# Designing a nanobody against a peptidase A2 domain

The target is a peptidase A2 domain-containing protein from Candidatus Hakubella thermalkaliphila.

Target sequence: MIRFPYLRIGNDSYPVIPIRLYGPDGNVLTRALLDSGARISLFQADLAQAIGVDVESGEPIYLEGIGGRILGYTHTLTYEINGHTFIGRIAFSRELLISFNLPGRHGFFENFAVVFDESRQEIRLLTE

Starting nanobody, numbered sequentially along the chain: QVQLVESGGGLVQVGGSLRLSCVVSGSISGPTAIGWYRQAPGKRREMVADIIYTGSTNYAGSVKGRFTISRDNAKKTSYLQMNNVKPEDTGVYYCRLLTWKVYWGQGTQVTVSS

Modelled complex:
């Protein structure tokens, strides 16, 4: 079981967790907002470049979200959360303009049972 | 020390079938994904299909319904069953193993003739 306190930003707290992505040329630590409504795991393209992943070599996919449709490219990657290693399908997009990466049902939530504990202001990931 | 050996490539007629195999040797621990990628002359290498340690599979849109990926964990072998092949399926097919790092096979040529 893995636990993270919510990230405090101003007067609000958000279910944001650290995630390490692994690629051919290294790894990068980033942060991701957990949103159980996200179908596809979507990460900023700059992260792919940092780890040596050619964004456009992935399978193209259109993602419907805030303000319309965006283009991403799906890659199967190793990622790590609190020392635990997982493999999932992650889409990178050069069109992602929000402050946080968005893990989704595919590539992320399928590896966990996730508890959003508002009373304790914490996330718990229950590993299989 | 980890090695991937592909086999089963060759010449196949349009509408025919071909089965590719990838045997993994060496010690591997932890989550894995195994997949097939292809590269036609003058084009970049593209994903065809993969299967991750959970059993979940994914396919490129161009091969859905025609190709099937599977694996036999006891034999450390992945299979790509290619049915109803088309000229655009011609290329070098590579086996890819993902652990904490990426391993590639040497590639096997598939040529679809009319």
């Amino acid at each position: 079981m893995i636990r993270f306190p919510y990230l405090r930003i101003g007067n609000d707290s958000y279910p944001v967790i650290p995630i390490r992505l692994y690629g051919p040329d290294g790894n990068v630590l980033t942060r991701a907002l957990l949103d159980s409504g996200a179908r596809i795991s979507l990460f900023q393209a700059d992260l792919a470049q940092a780890i040596g992943v050619d964004v456009e070599s992935g399978e193209p996919i259109y993602l419907e979200g805030i303000g319309g449709r965006i283009l991403g490219y799906t890659h199967t990657l190793t990622y790590e959360i609190n020392g635990h290693t997982f493999i999932g399908r992650i889409a990178f997009s050069r069109e992602l303009l929000i402050s946080f990466n968005l893990p989704g049902r595919h590539g992320f939530f399928e590896n966990f049972a996730v508890v959003f504990d508002e009373s304790r202001q914490e996330i718990r990931l229950l590993t299989e | 020390q980890v090695q991937l050996v592909e086999s089963g490539g060759g010449l196949v007629q349009v509408g025919g079938s071909l089965r590719l195999s990838c045997v993994v040797s060496g010690s591997i621990s932890g989550p894995t994904a195994i997949g097939w990628y292809r590269q036609a002359p003058g084009k970049r290498r593209e994903m065809v299909a993969d299967i991750i340690y959970t059993g979940s599979t994914n396919y490129a849109g161009s091969v859905k319904g025609r190709f099937t990926i599977s694996r036999d964990n006891a034999k450390k072998t992945s299979y790509l069953q290619m049915n109803n092949v088309k000229p655009e399926d011609t290329g070098v097919y590579y086996c890819r193993l993902l652990t904490w790092k990426v391993y590639w096979g040497q590639g096997t040529q598939v040529t679809v003739s009319s």

Every structure and binding change here comes from a computer prediction, and none has been measured.

## 1. Y53S

The binder's Tyr53, in CDR2, rests against target Ile87 and hydrogen bonds to target Asn111. Y53S is predicted to weaken binding, so the starting design remains the incumbent, the best design so far.

The variant has no reliable modelled pose. Serine keeps a hydroxyl but gives up the ring, which likely costs it the hydrophobic contact with Ile87.

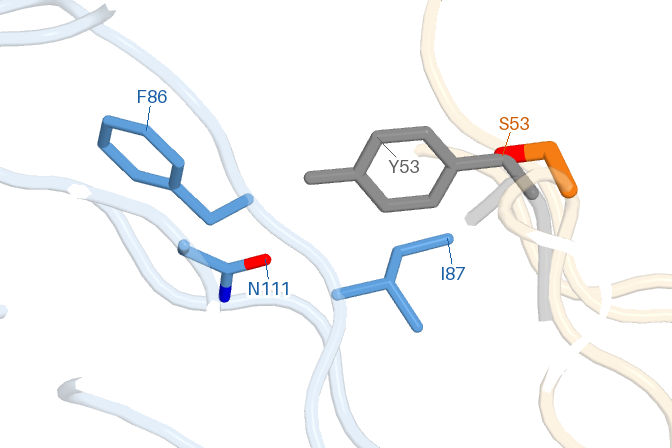
Y53S beside target Phe86, Ile87 and Asn111, with the old side chain in gray, the new one in orange and target residues in blue. These views use one predicted model apiece and draw its polar contacts as dashes; some don't hold up in repeat predictions, and the text doesn't count them.

## 2. D50E/L98F

In the binder's CDR2, Asp50 hydrogen bonds to target Thr76 and Arg89 and forms a salt bridge with the latter. Its CDR3 residue Leu98 lies against target Thr76, Leu77 and Ile87. Relative to the incumbent, D50E/L98F is expected to bind worse.

No dependable pose emerges. Both swaps preserve chemical character while adding size, so crowding is plausible, but neither can be blamed individually.

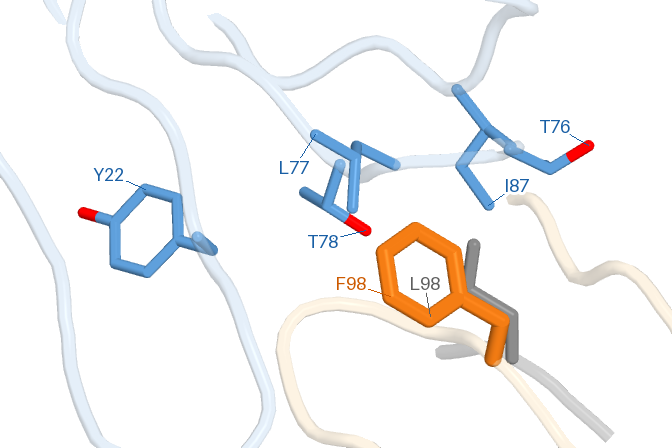
L98F with target Tyr22, Thr76, Leu77, Thr78 and Ile87.

## 3. S56T/N58Y

Two CDR2 residues of the binder meet target Arg89: Ser56 through hydrogen bonds, and Asn58 through packing. Carrying S56T/N58Y, the binder forms a predicted interaction that roughly matches the incumbent's, and the incumbent stays.

Tyr58 still leans on Arg89, while Thr56 makes no consistent contact. Elsewhere, binder Val102 reaches target Pro24, and binder Tyr53 loses its bond to Asn111. Gains and losses may cancel.

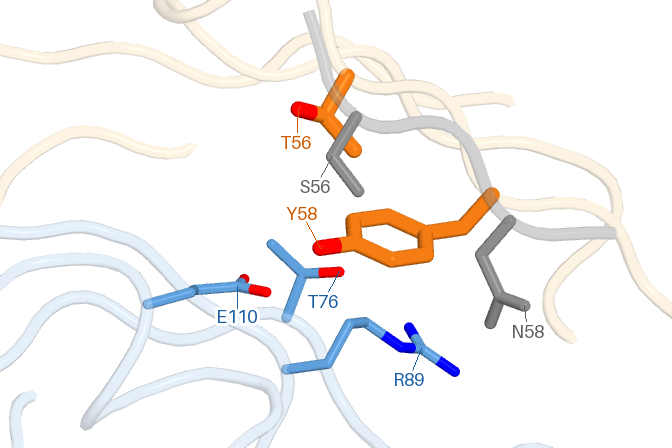
S56T and N58Y with target Thr76, Arg89 and Glu110.

## 4. T32Y/S56N

The binder's Thr32, in CDR1, only grazes target Ile87, while its Ser56 hydrogen bonds to target Arg89. T32Y/S56N makes the modelled interaction weaker than the incumbent's.

The variant's placement is uncertain. A bulky tyrosine could disturb CDR1, or asparagine could miss serine's bonding geometry, and the pair cannot distinguish these possibilities.

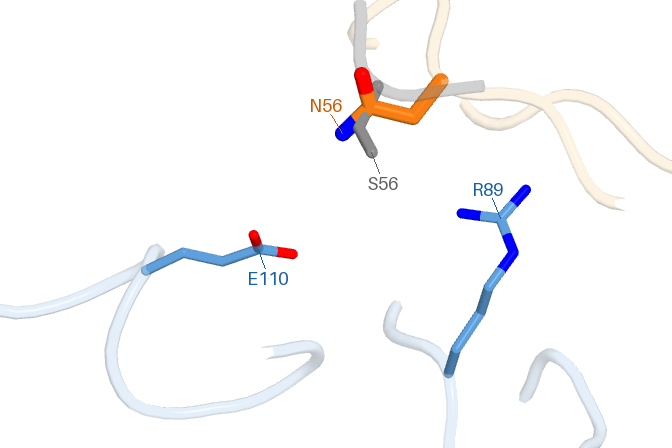
S56N with target Arg89 and Glu110.

## 5. L98T/T99S

In CDR3, binder Leu98 touches target Thr76, Leu77 and Ile87, and binder Thr99 makes a backbone hydrogen bond with target Thr78. Compared with the incumbent, the L98T/T99S variant is judged better in predicted binding. It becomes the incumbent.

Thr98 now touches only Leu77, and Ser99 keeps the backbone bond. Binder Val102 picks up target Pro24, while Tyr53 releases Asn111, suggesting that this hydrogen bond is dispensable. Smaller side chains may let CDR3 settle more comfortably along the target strand, though the credit belongs to the pair.

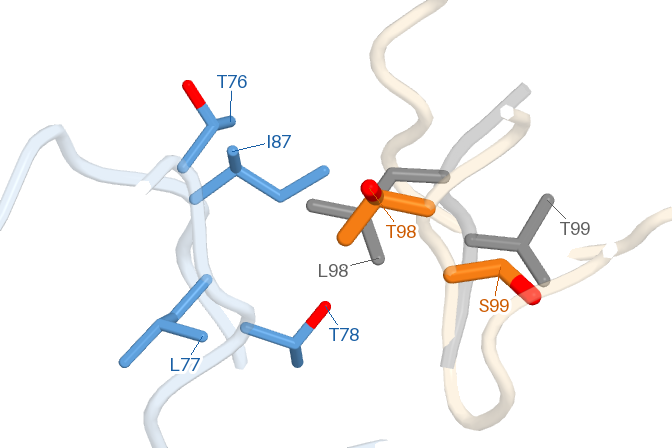
L98T and T99S with target Thr76, Leu77, Thr78 and Ile87.

## 6. N58F

The binder's Asn58 sits against target Arg89. The N58F variant loses predicted affinity.

An aromatic ring can stack on arginine's flat, charged group, but this variant yields no trustworthy pose. General chemistry offers that opportunity only where the local geometry allows it, and here it may not.

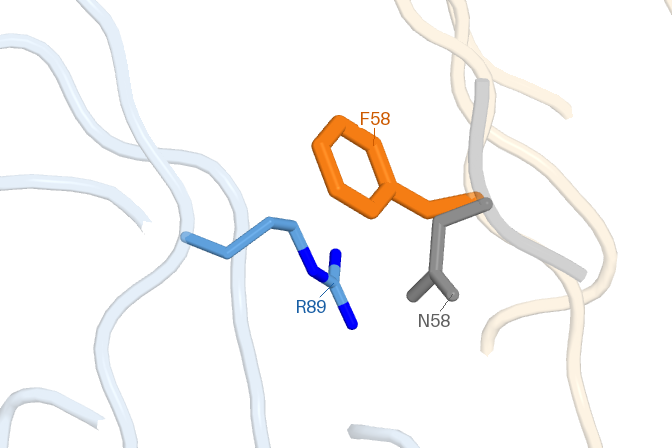
N58F with target Arg89.

## 7. N58Y

This swap also replaces the binder's Asn58 beside target Arg89, now with a ring bearing a hydroxyl. N58Y is computed to weaken binding.

The model cannot settle on a pose. Tyrosine was tolerated in variant 3, alongside Thr56 and the original CDR3, so its effect appears to depend on the surrounding sequence.

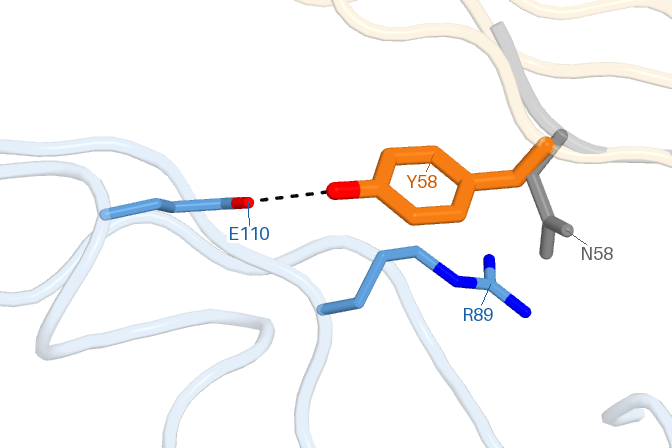
N58Y with target Arg89 and Glu110.

## 8. S56L

The binder's Ser56 hydrogen bonds to target Arg89, partly through backbone atoms. Relative to the incumbent, S56L is predicted to bind worse.

Its pose is unresolved. Leucine brings nonpolar bulk to a charged neighborhood, which may suit it poorly. Lost hydrogen bonds are probably not the whole explanation, since variant 3 managed without them.

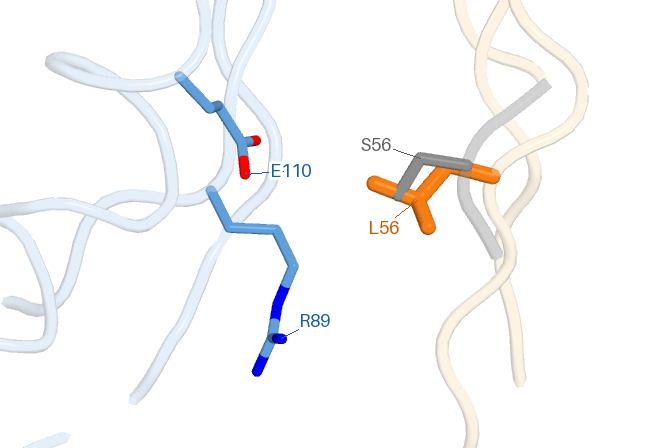
S56L with target Arg89 and Glu110.

## 9. T98D

The binder's Thr98 rests on target Leu77. Carrying T98D, the binder forms a modelled interaction far weaker than the incumbent's.

No credible pose is found. Leucine and threonine both offer nonpolar surface to Leu77, whereas aspartate would likely have to shed water from its charge without gaining a partner.

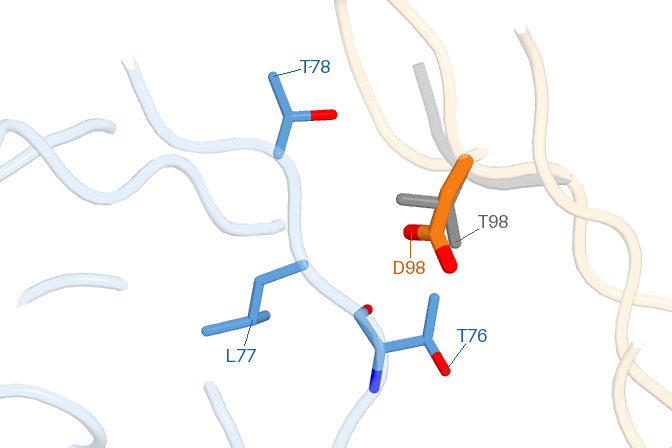
T98D laid onto the incumbent's pose, with target Thr76, Leu77 and Thr78.

## 10. A33I

In CDR1, the methyl group of binder Ala33 meets target Ile87. A33I makes the predicted interaction much weaker than the incumbent's.

The variant cannot be placed with confidence. A larger hydrophobic side chain helps only if there is room, and alanine probably already fills this space.

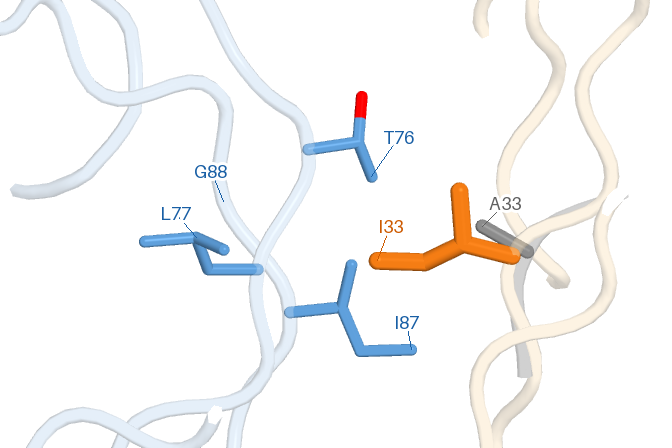
A33I laid onto the incumbent's pose, with target Thr76, Leu77, Ile87 and Gly88.

## 11. D50L

The binder's Asp50 links target Thr76, by a hydrogen bond, and Arg89, by a salt bridge. Set against the incumbent, the D50L variant is judged far worse in computed binding.

There is no reliable pose to inspect. Leucine resembles aspartate in shape, but its side chain can make neither interaction, so the result suggests that the carboxylate is central to this interface.

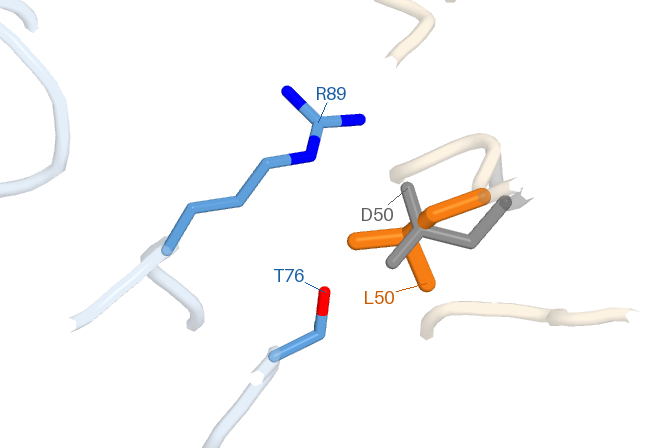
D50L laid onto the incumbent's pose, with target Thr76 and Arg89.

## 12. N58W

Here the largest aromatic side chain replaces binder Asn58, which touches target Arg89. The N58W variant loses a great deal of predicted affinity.

Its pose, too, is uncertain. Phenylalanine, tyrosine and tryptophan all fare worse than asparagine in this background, and the largest fares worst, which points to limited space.

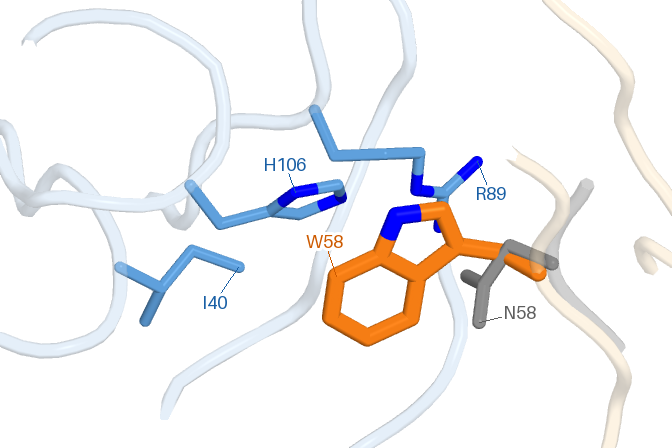
N58W with target Ile40, Arg89 and His106.

## 13. W100K

In CDR3, binder Trp100 lies against target Tyr22. W100K is predicted to strengthen binding greatly, and the variant becomes the incumbent.

Lys100 retains the Tyr22 contact and adds a salt bridge to target Glu80. Lysine seems to suit both neighbors, with a hydrocarbon stem for the ring and a positive tip for the acid. That apparently outweighs the loss of a hydrogen bond from binder Arg96 to the backbone of target Thr76.

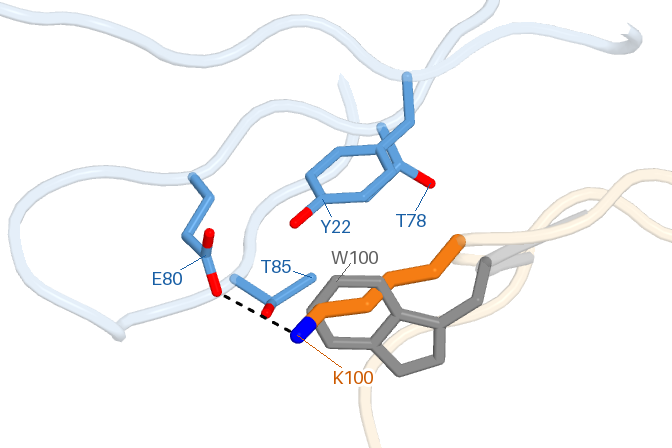
W100K with target Tyr22, Thr78, Glu80 and Thr85.

## 14. K100G

The binder's Lys100 touches target Tyr22 and pairs with target Glu80. Relative to the incumbent, K100G is expected to bind worse.

Gly100 makes a backbone hydrogen bond with target Thr78, replacing the one from binder Ser99. Binder Arg96 regains its bond to Thr76, while binder Pro31 leaves target Thr85. The rearranged contacts apparently cannot make up for the missing side chain.

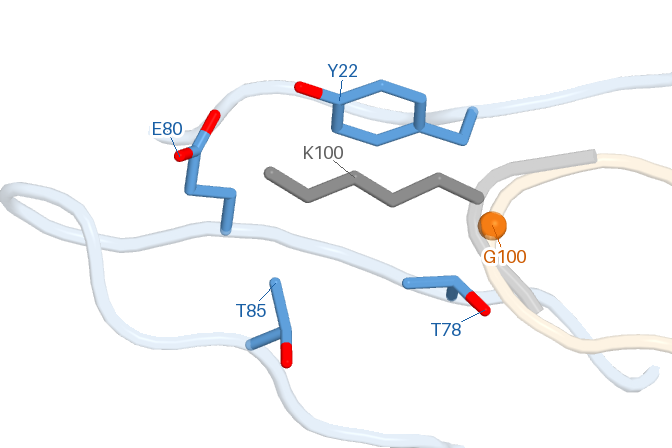
K100G with target Tyr22, Thr78, Glu80 and Thr85.

## 15. D50T/I52M

In CDR2, binder Asp50 bonds to target Thr76 and Arg89, and binder Ile52 nestles against target Ile87 and Arg89. Carrying D50T/I52M, the binder forms a predicted interaction far weaker than the incumbent's.

No convincing pose results. Losing the negative charge at position 50 could be enough, as D50L suggests, so methionine's own effect remains unknown.

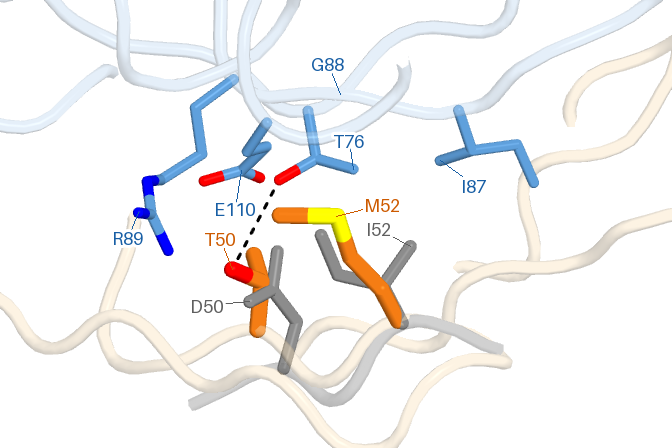
D50T and I52M with target Thr76, Ile87, Gly88, Arg89 and Glu110.

## 16. V102I

The binder's Val102, in CDR3, touches Pro24 in a target loop. V102I makes the modelled interaction stronger than the incumbent's, and this variant takes its place.

Ile102 stays on Pro24, where its extra carbon may improve the nonpolar fit. Binder Met47, in the framework, also gains contact with target Glu59, and binder Arg96 again bonds to the backbone of target Thr76. Part of the benefit may therefore come from a small shift across the interface.

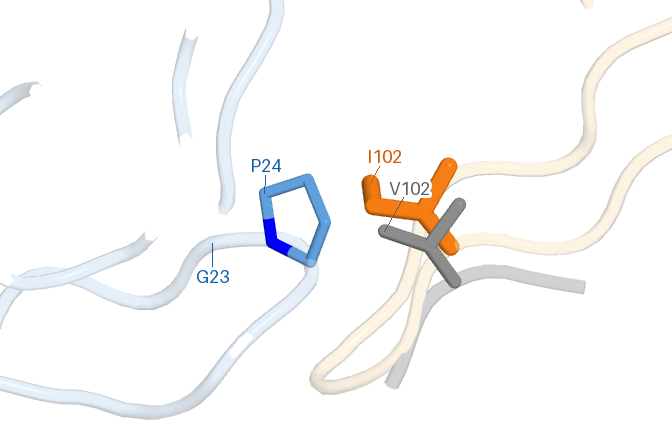
V102I with target Gly23 and Pro24.

## 17. K100P

This swap replaces binder Lys100, the partner of target Tyr22 and Glu80. Compared with the incumbent, the K100P variant is judged far worse in predicted binding.

Pro100 touches target Tyr22 and Thr78, but the salt bridge disappears, as does binder Ser99's backbone bond to Thr78. Proline restricts the backbone and lacks an amide hydrogen, so it likely cannot supply the substitute bond that glycine did.

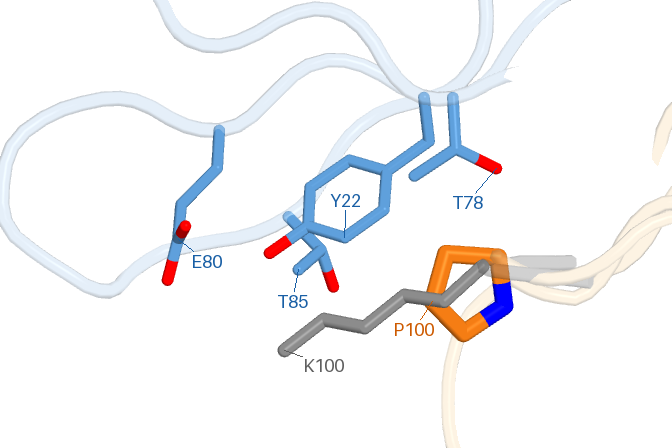
K100P with target Tyr22, Thr78, Glu80 and Thr85.

## What this target wants

The best design carries L98T/T99S/W100K/V102I. Its modelled interface is confident, and it is predicted to bind far better than the starting nanobody.

Final sequence: QVQLVESGGGLVQVGGSLRLSCVVSGSISGPTAIGWYRQAPGKRREMVADIIYTGSTNYAGSVKGRFTISRDNAKKTSYLQMNNVKPEDTGVYYCRLTSKKIYWGQGTQVTVSS

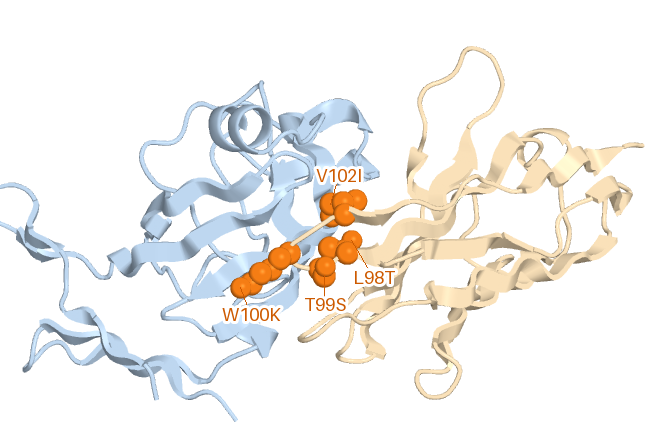
The final complex, with the target in pale blue, the binder in pale orange and the side chains that differ from the start as orange spheres.

The predictions favor preserving the CDR1 and CDR2 contacts. Target Ile87 is covered by binder Pro31, Ala33, Ile52 and Tyr53, with a small side chain preferred at 33 and the ring preferred over serine at 53. Target Arg89 is best served by a carboxylate at binder position 50, where aspartate also bonds to Thr76, supported by compact polar residues at 56 and 58. In the framework, binder Arg44 forms a salt bridge with target Asp54, though no swap tests its importance.

The predicted gains all come from CDR3. They favor the small, uncharged pair Thr98 and Ser99 along target Leu77 and Thr78, a long positive side chain at 100 spanning target Tyr22 and Glu80, and isoleucine at 102 against target Pro24.

The same predictions argue against removing the charge at binder position 50, adding bulk at 33, placing leucine at 56 or an aromatic ring alone at 58, introducing a negative charge at 98, and replacing Lys100 with glycine or, especially, proline.